User: The target is an XRE family transcriptional regulator, with this sequence: MAKRRPDGPWHQYAREIGASIQRHRIDRGLTQEQVAYAAGLTRYTFQKFEKGESMPETPANPSLRNVMAIAQVLGVTLDELVPQPWPDLRAGLPYPPPPTGGA

The starting design is a 94-residue minibinder: GMLDYFRRQFRRLRDILDNGNWPIENDREEFREALNDLEKHIGYYVRLRNEYADLIRAGASRAAIDDTLAEIQQSEKDISFIIKDMDDFYRAMQ

Predicted complex (target, then binder):
């Protein structure tokens, strides 16, 4: 049986998203508080997203809504904030078998 | 002590989540998320305090004890920041 893929690639990319958020914020001369409150986030949560982790060994996982709000505040597109290439985030589990089709 | 203080602040913030004034539901959900993280941070703090007590009981090296004490102090700063920040957030969203 195939095993579920480990989440190390997401942990690394979460830090890359955080760095992207920070770069765009700094380029616009905005503080973490300014972006956080404009995006409807606590400063703690925004700092968590820029760091890419909430606690040691625990990657951040901003919701799509969070990322969209941050992109709007920073005046960037979603693909500017979350650039390619993405890590392979698929579980790596087998697909259900196709129908037999009777023939 | 500090653990009792953190637990009182957690309960107070939970009461704000449950019974506070939330004109925008998404602000309440973001507050809830921060509260969940605060609980995890307090749990980590408790584990550090237990580790410290274990090191003392075992007669561990001064270096190991000092390292754990430094982690406790940093955890206290982190928790205190989250508590203040959640209060600031709630006030700003009124």
């Amino acid at each position: 049986m195939a095993k579920r893929r480990p989440d190390g690639p997401w942990h690394q990319y979460a830090r890359e998203i955080g760095a992207s958020i920070q770069r765009h914020r700094i380029d616009r001369g905005l503080t973490q508080e300014q972006v956080a409150y404009a995006a409807g986030l606590t400063r703690y949560t925004f700092q968590k997203f820029e760091k890419g982790e909430s606690m040691p060994e625990t990657p951040a996982n901003p919701s799509l809504r969070n990322v969209m709000a941050i992109a709007q505040v920073l005046g960037v597109t979603l693909d500017e904030l979350v650039p390619q290439p993405w890590p392979d985030l698929r579980a790596g589990l087998p697909y259900p078998p196709p129908p037999t089709g009777g023939a | 002590g500090m653990l009792d203080y953190f637990r009182r602040q957690f309960r107070r913030l939970r009461d704000i989540l449950d019974n506070g004034n939330w004109p925008i539901e998404n602000d309440r959900e973001e507050f809830r998320e921060a509260l969940n993280d605060l609980e995890k941070h307090i749990g980590y703090y408790v584990r550090l305090r237990n580790e410290y007590a274990d090191l003392i009981r075992a007669g561990a090296s001064r270096a190991a004890i000092d390292d754990t004490l430094a982690e406790i102090q940093q955890s206290e700063k982190d928790i205190s920041f989250i508590i203040k920040d959640m209060d600031d957030f709630y006030r700003a969203m009124q």

Everything said here about structure and binding comes from computational predictions, not from measurements.

The first trial makes two binder substitutions, A34S in helix 2 and D85K in helix 3. A34 only grazes target T42, while D85 forms a salt bridge with target R43 and hydrogen-bonds to the backbone of R43 and Y44. What happens?

Advisor: The variant comes out about level in the prediction, so the starting design remains the parent sequence, the one on which further substitutions are made. The binder sits differently, with K85 hydrogen-bonding to the backbone of target G40 and S34 making no lasting contact. The shift may accommodate the reversed charge, but the two effects cannot be separated.

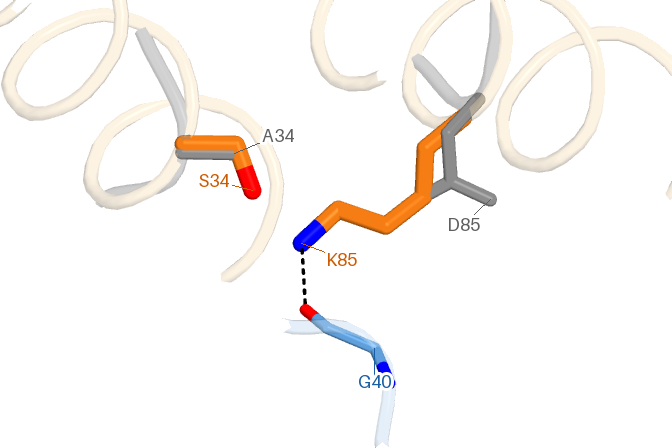
D85K and A34S with target G40, the old binder overlaid on the new pose, showing old side chains in gray, new ones in orange and target residues in blue. Dashes in these pictures mark polar contacts in a single prediction; a bond that most other predictions lack is treated as absent in the text.

User: What about D85L alone, replacing the aspartate that holds target R43 and Y44?

Advisor: It falls far behind in the prediction, and the binder has no reliable placement. Leucine can neither pair with arginine nor accept backbone hydrogen bonds, so it probably suits this polar spot poorly.

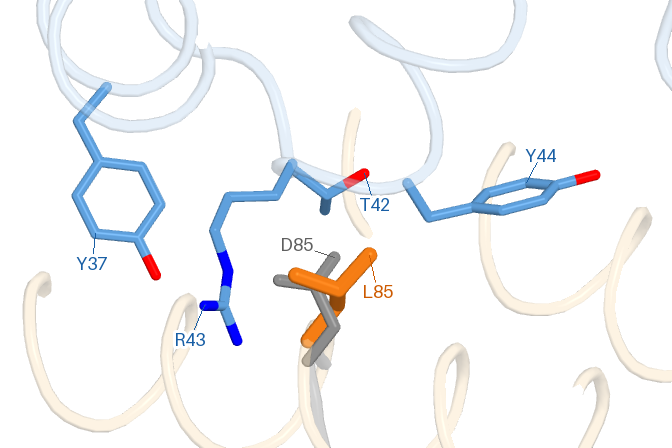
D85L overlaid on the earlier pose, with target Y37, T42, R43 and Y44.

User: Binder A34 just brushes target T42. How does A34Y fare?

Advisor: Binding is predicted to be much weaker. No dependable arrangement of the complex emerges, perhaps because a tyrosine ring needs more room than this position offers.

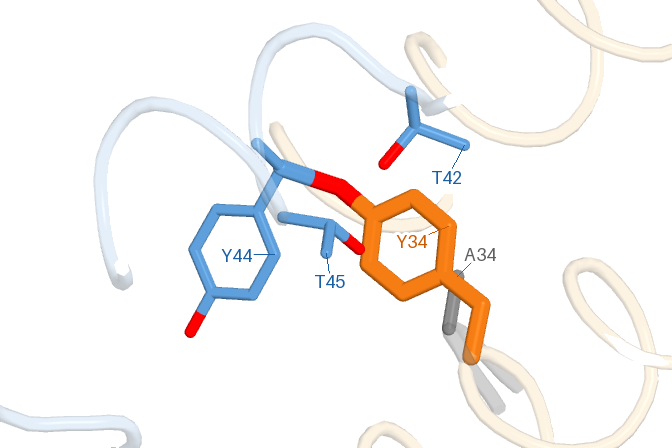
A34Y with target T42, Y44 and T45.

User: The next trial pairs F81Q with D85W in binder helix 3. F81 lies against target R43, Y44 and Q47, beside the bonds that D85 makes to R43 and Y44.

Advisor: The pair comes out far behind, with no trustworthy binding position predicted. Losing an aromatic surface at 81 or crowding the target backbone at 85 could each be responsible.

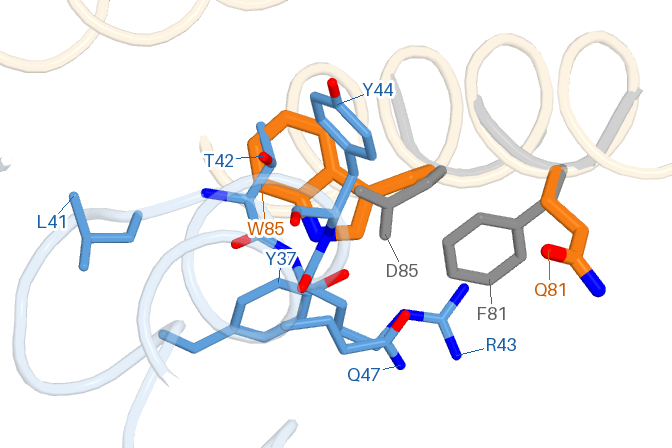
F81Q and D85W overlaid on the earlier pose, with target residues including R43, Y44 and Q47.

User: And N26Q with E51R, both in binder helix 2? N26 touches and hydrogen-bonds to target R65, while E51 has no regular partner on the target.

Advisor: This variant is predicted to bind more tightly and becomes the parent sequence. Q26 keeps the contacts with target R65, and R51 stays unengaged. Binder E30 trades its hydrogen bond to target N66 for packing and hydrogen bonds with T42. That rearrangement may explain the gain, though neither substitution can be credited alone.

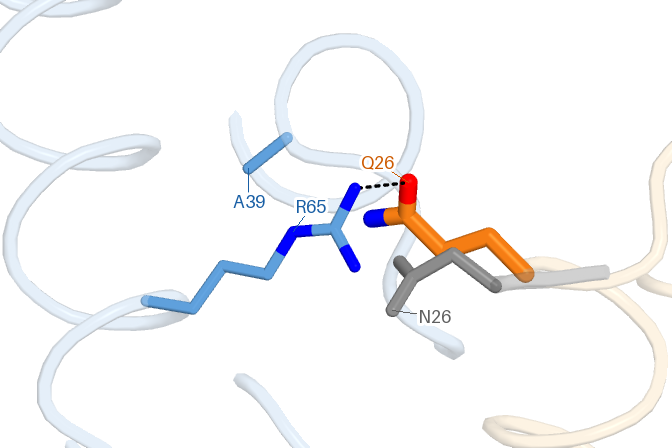
N26Q with target A39 and R65.

User: Binder E30 now rests against target L41, T42 and T45, hydrogen-bonding to both threonines. What does E30T do?

Advisor: It puts the design far behind in the prediction. T30 still touches target L41 and bonds to the backbone of G40, but loses both threonines. Binder H41 gains packing against target Y44, while binder D37 loses its hydrogen bond to that residue. Threonine probably lacks the reach and the carboxylate needed for glutamate's network.

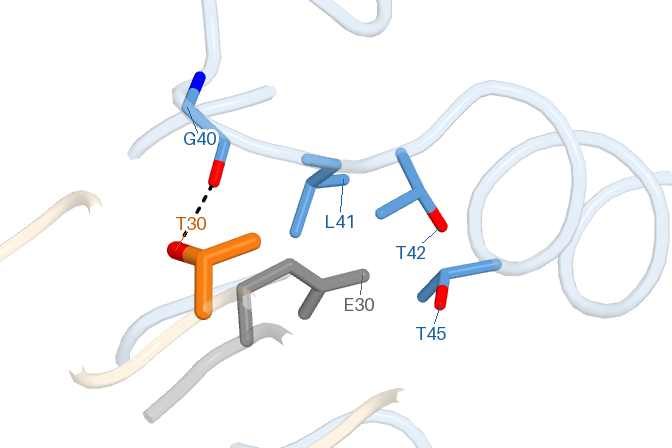
E30T with target G40, L41, T42 and T45.

User: In binder helix 2, H41 hydrogen-bonds to target Y44 and the S54 backbone, and leans on M55. What about H41N?

Advisor: Much weaker binding is predicted, and the binder's placement becomes uncertain. Asparagine can still form hydrogen bonds, which suggests that the size or flat ring of histidine matters too.

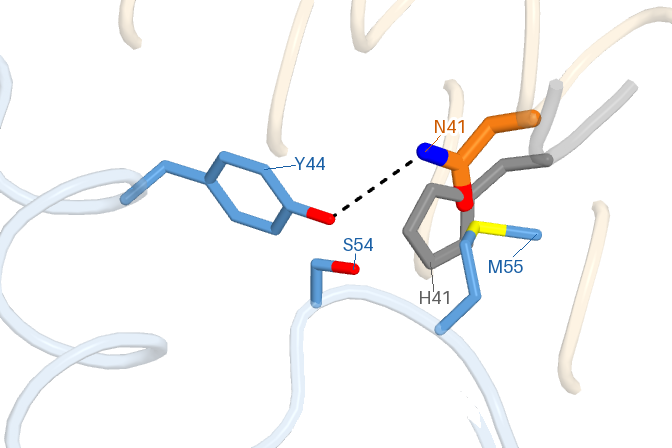
H41N with target Y44, S54 and M55.

User: F89 in binder helix 3 nestles against target Y37, L41 and T42. How does F89L compare?

Advisor: It comes out far behind, and the prediction settles on no convincing complex. Leucine is also hydrophobic, but probably cannot span those residues as the broader ring does.

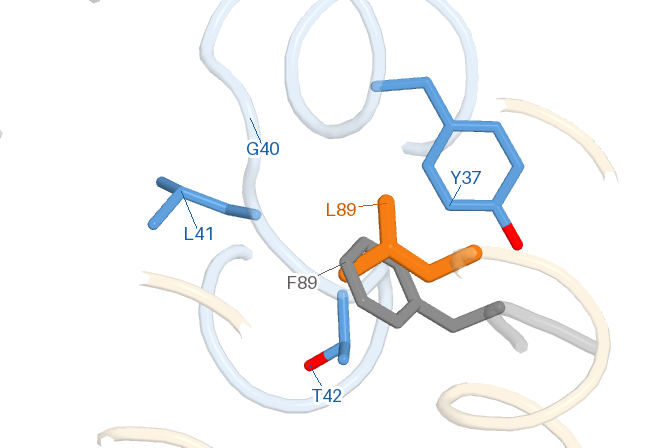
F89L with target Y37, G40, L41 and T42.

User: D27 in binder helix 2 makes no consistent contact with the target. What follows from D27F?

Advisor: The design comes out ahead in the prediction, so D27F joins N26Q and E51R in the parent sequence. F27 lies against G40 in a target loop. Glycine leaves the backbone exposed, which plausibly gives the ring a flat surface to cover.

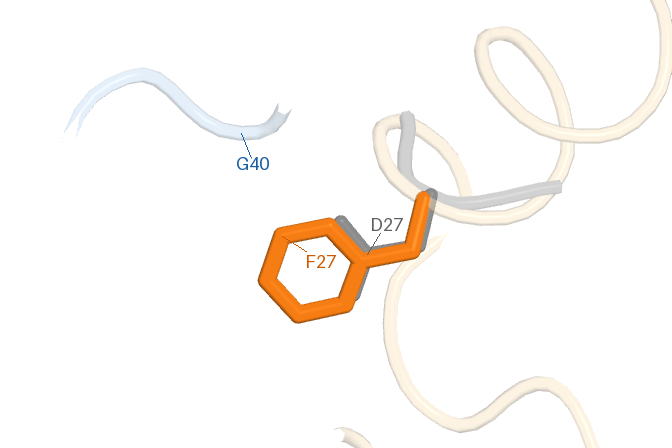
D27F with target G40.

User: Suppose the binder takes D37E and D85W together. D37, in helix 2, touches and hydrogen-bonds to target Y44 and forms a salt bridge with K48, while D85 engages target R43 and Y44.

Advisor: The combination is predicted to bind far more weakly, without a well-defined pose. Both substitutions enlarge side chains next to target Y44, so crowding is plausible, but this trial alone cannot divide the blame.

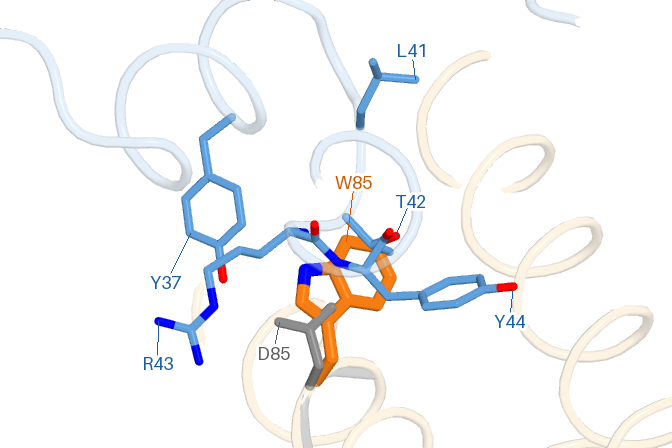
D85W overlaid on the earlier pose, with target residues including T42, R43 and Y44.

User: In the current parent sequence, H41 bonds to target Y44 and touches M55. What does H41Y give?

Advisor: Predicted binding is essentially unchanged, and the parent sequence keeps histidine. Y41 lies against target Y44, S54 and M55 and hydrogen-bonds to the S54 backbone, while binder K40 picks up contact with M55. Another aromatic ring with a polar group can apparently do the same job.

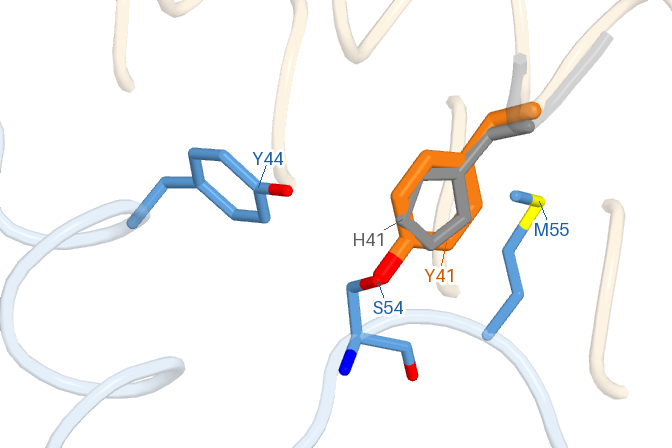
H41Y with target Y44, S54 and M55.

User: And H41R, replacing the same histidine beside target Y44 and M55?

Advisor: Arginine lands far behind in the prediction. It bonds to target Y44 and the S54 backbone and still touches M55, although binder F81 loses contact with target R43. These contacts do not readily explain so large a drop. A flexible, charged chain may be a poor replacement for a rigid ring.

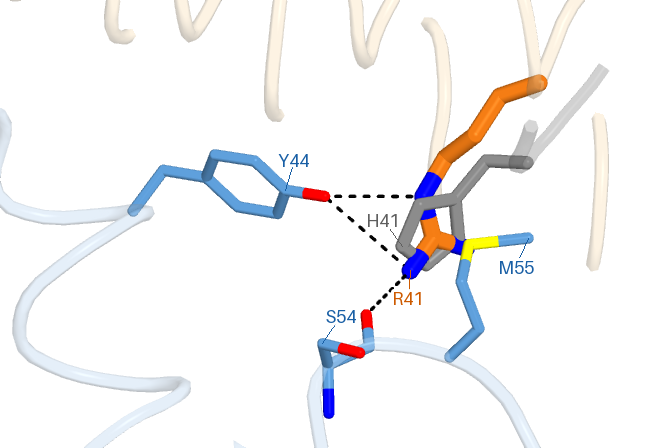
H41R with target Y44, S54 and M55.

User: What does D37E do by itself, given that binder D37 engages target Y44 and K48?

Advisor: It is predicted to bind more weakly. E37 keeps the hydrogen bond, packing and salt bridge, so the contacts offer no explanation, though the longer chain may fit less comfortably. The loss is smaller than with D85W added, suggesting that tryptophan does harm of its own in that pair.

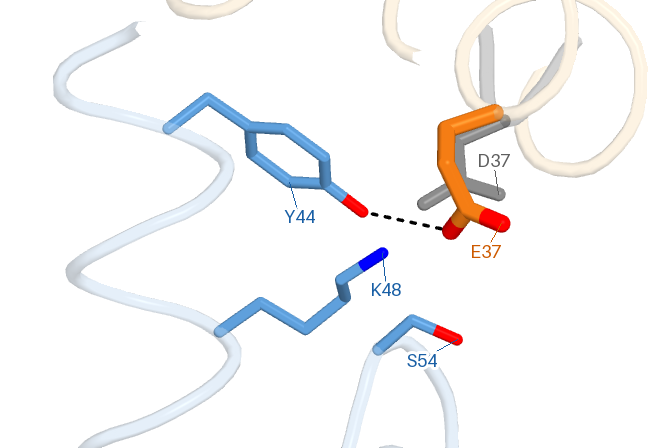
D37E with target Y44, K48 and S54.

User: How about D37L, at that same site next to target Y44 and K48?

Advisor: This one comes out far behind in the prediction. L37 touches target Y44 and M55, but the hydrogen bond and salt bridge are gone, and binder E30 no longer packs against target T45. Hydrophobic contact seems unable to make up for the carboxylate.

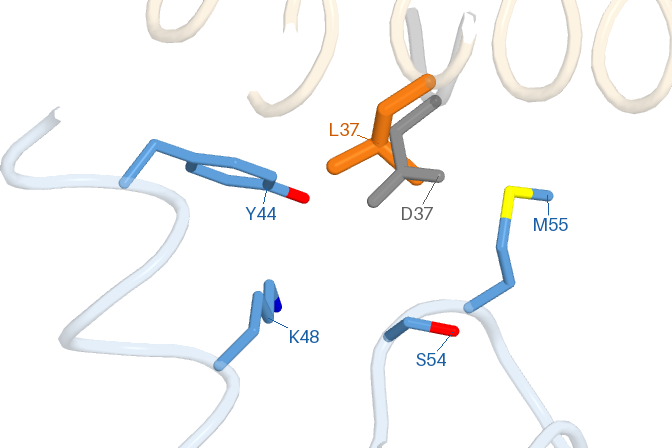
D37L with target Y44, K48, S54 and M55.

User: Another trial combines binder H41L and E71K. H41 contacts target Y44 and M55, and E71, in helix 3, has no persistent target contact.

Advisor: The prediction is for much weaker binding. L41 retains only target M55, binder D37 loses its hydrogen bond to target Y44, and binder E30 loses its packing against target T45. Removing the polar ring is the likelier cause, given the other variants at 41, but E71K is not tested separately.

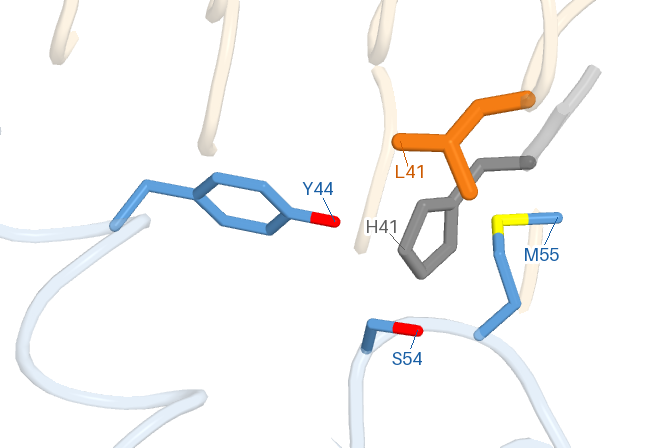
H41L with target Y44, S54 and M55.

User: What happens to F89L now that the parent sequence carries F27? Binder F89 still covers target Y37, L41 and T42.

Advisor: Once again it falls far behind in the prediction, with no reliable pose. The added contact at binder position 27 apparently cannot compensate for losing this ring.

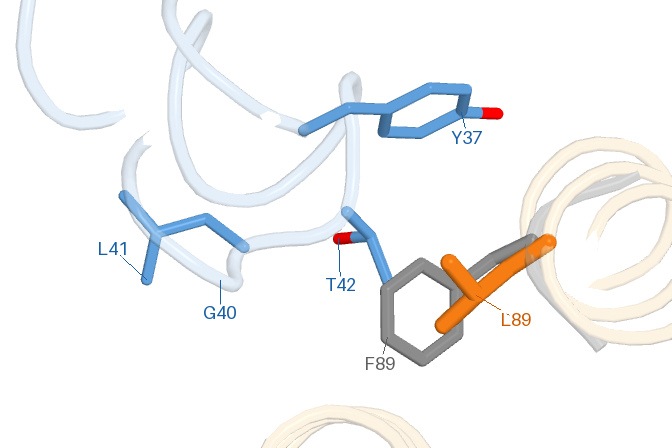
F89L with target Y37, G40, L41 and T42.

User: And D37I, in place of the aspartate that bonds to target Y44 and K48?

Advisor: Isoleucine is predicted to weaken binding greatly. It keeps only the packing against target Y44, while binder E30 loses hydrogen bonds to the target T42 and T45 side chains and its packing on T45. As with leucine, a nonpolar residue here seems to unsettle neighboring contacts as well.

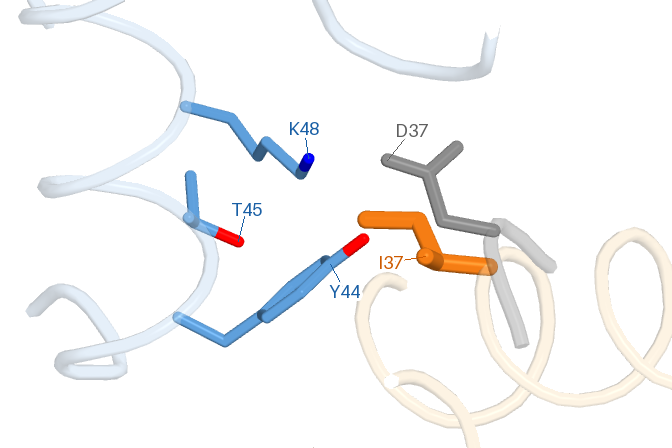
D37I with target Y44, T45 and K48.

User: Binder D85 touches target R43 and Y44, bonds to their backbone and forms a salt bridge with R43. What does D85S do?

Advisor: It comes out ahead in the prediction and enters the parent sequence. S85 keeps the packing and backbone hydrogen bond with target Y44 but gives up R43. Binder F89 gains contact with target G40, and binder H41 switches its hydrogen bond from target Y44 to S54. The salt bridge thus appears dispensable, and a smaller polar side chain may let the helix settle more snugly.

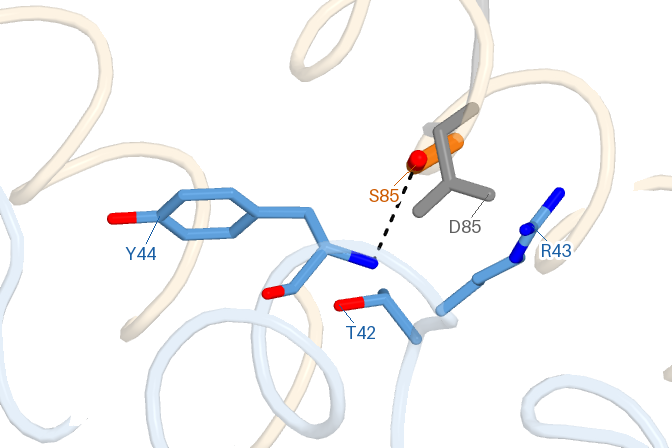
D85S with target T42, R43 and Y44.

User: What about E30D with F81L? Binder E30 contacts target L41, T42 and T45, and binder F81 lies against target R43, Y44 and Q47.

Advisor: Together they are predicted to bind much more weakly. D30 keeps only target L41, and L81 merely skims target R43 and Q47. The hydrogen bonds from binder H41 to target S54 and from binder S85 to target Y44 also disappear. Both replacements probably fall short of their partners, though their separate costs are unknown.

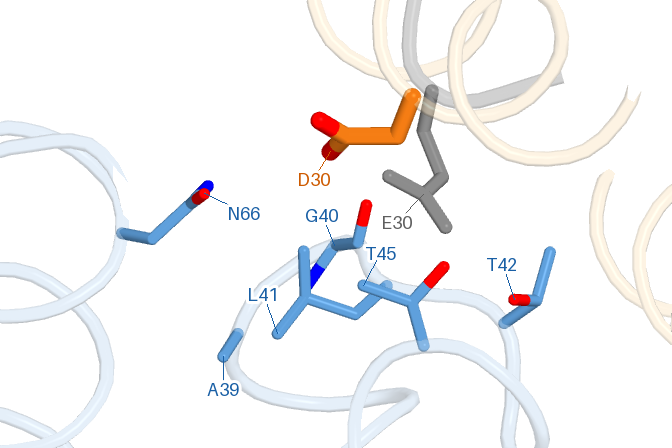
E30D with target residues including L41, T42 and T45.

User: Which design is best overall, and what does this target want from a binder?

Advisor: The best carries N26Q, D27F, E51R and D85S, and comes out far ahead of the starting design, with a confidently predicted interface. Its sequence is: GMLDYFRRQFRRLRDILDNGNWPIEQFREEFREALNDLEKHIGYYVRLRNRYADLIRAGASRAAIDDTLAEIQQSEKDISFIIKSMDDFYRAMQ

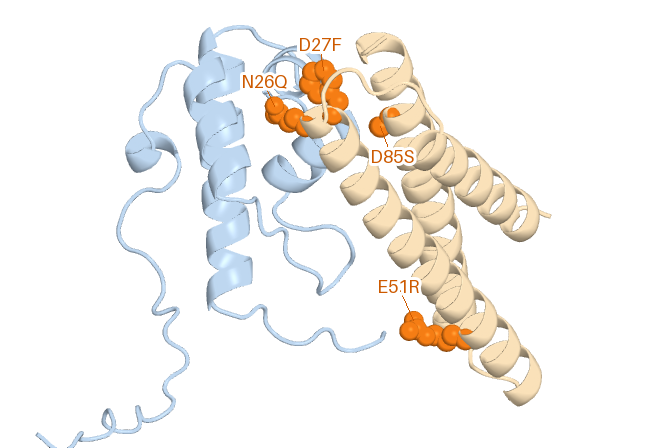
The whole final complex, with the target in pale blue, the binder in pale orange and the side chains that differ from the start as orange spheres.

Along binder helix 2, the predictions favor acids of particular lengths: glutamate at 30 to reach target T42 and T45, and aspartate at 37 to engage target Y44 and K48. They also favor phenylalanine at 27 over target G40, and a polar aromatic ring, histidine or tyrosine, at 41 beside the target's S54 and M55 loop. The binder's own Y44 rests on target M55 and P56, and its E29 pairs with target R65, though neither position is varied. Binder Q26 and R51 are supported only as a pair, and neither holds a steady contact in the final complex.

Along binder helix 3, the predictions favor phenylalanine at 89 across target Y37 and the G40 to T42 loop, and a small polar residue, best serine, at 85 against the backbone of target Y44. Phenylalanine at 81, covering target R43, Y44 and Q47, also looks worth keeping, although it is only ever replaced alongside another substitution.

On the binder, the predictions argue against shortening the side chain at 30, placing a large ring at 34, lengthening the acid at 37 or making it hydrophobic, removing the ring at 41 or 89, and putting a bulky hydrophobic residue at 85.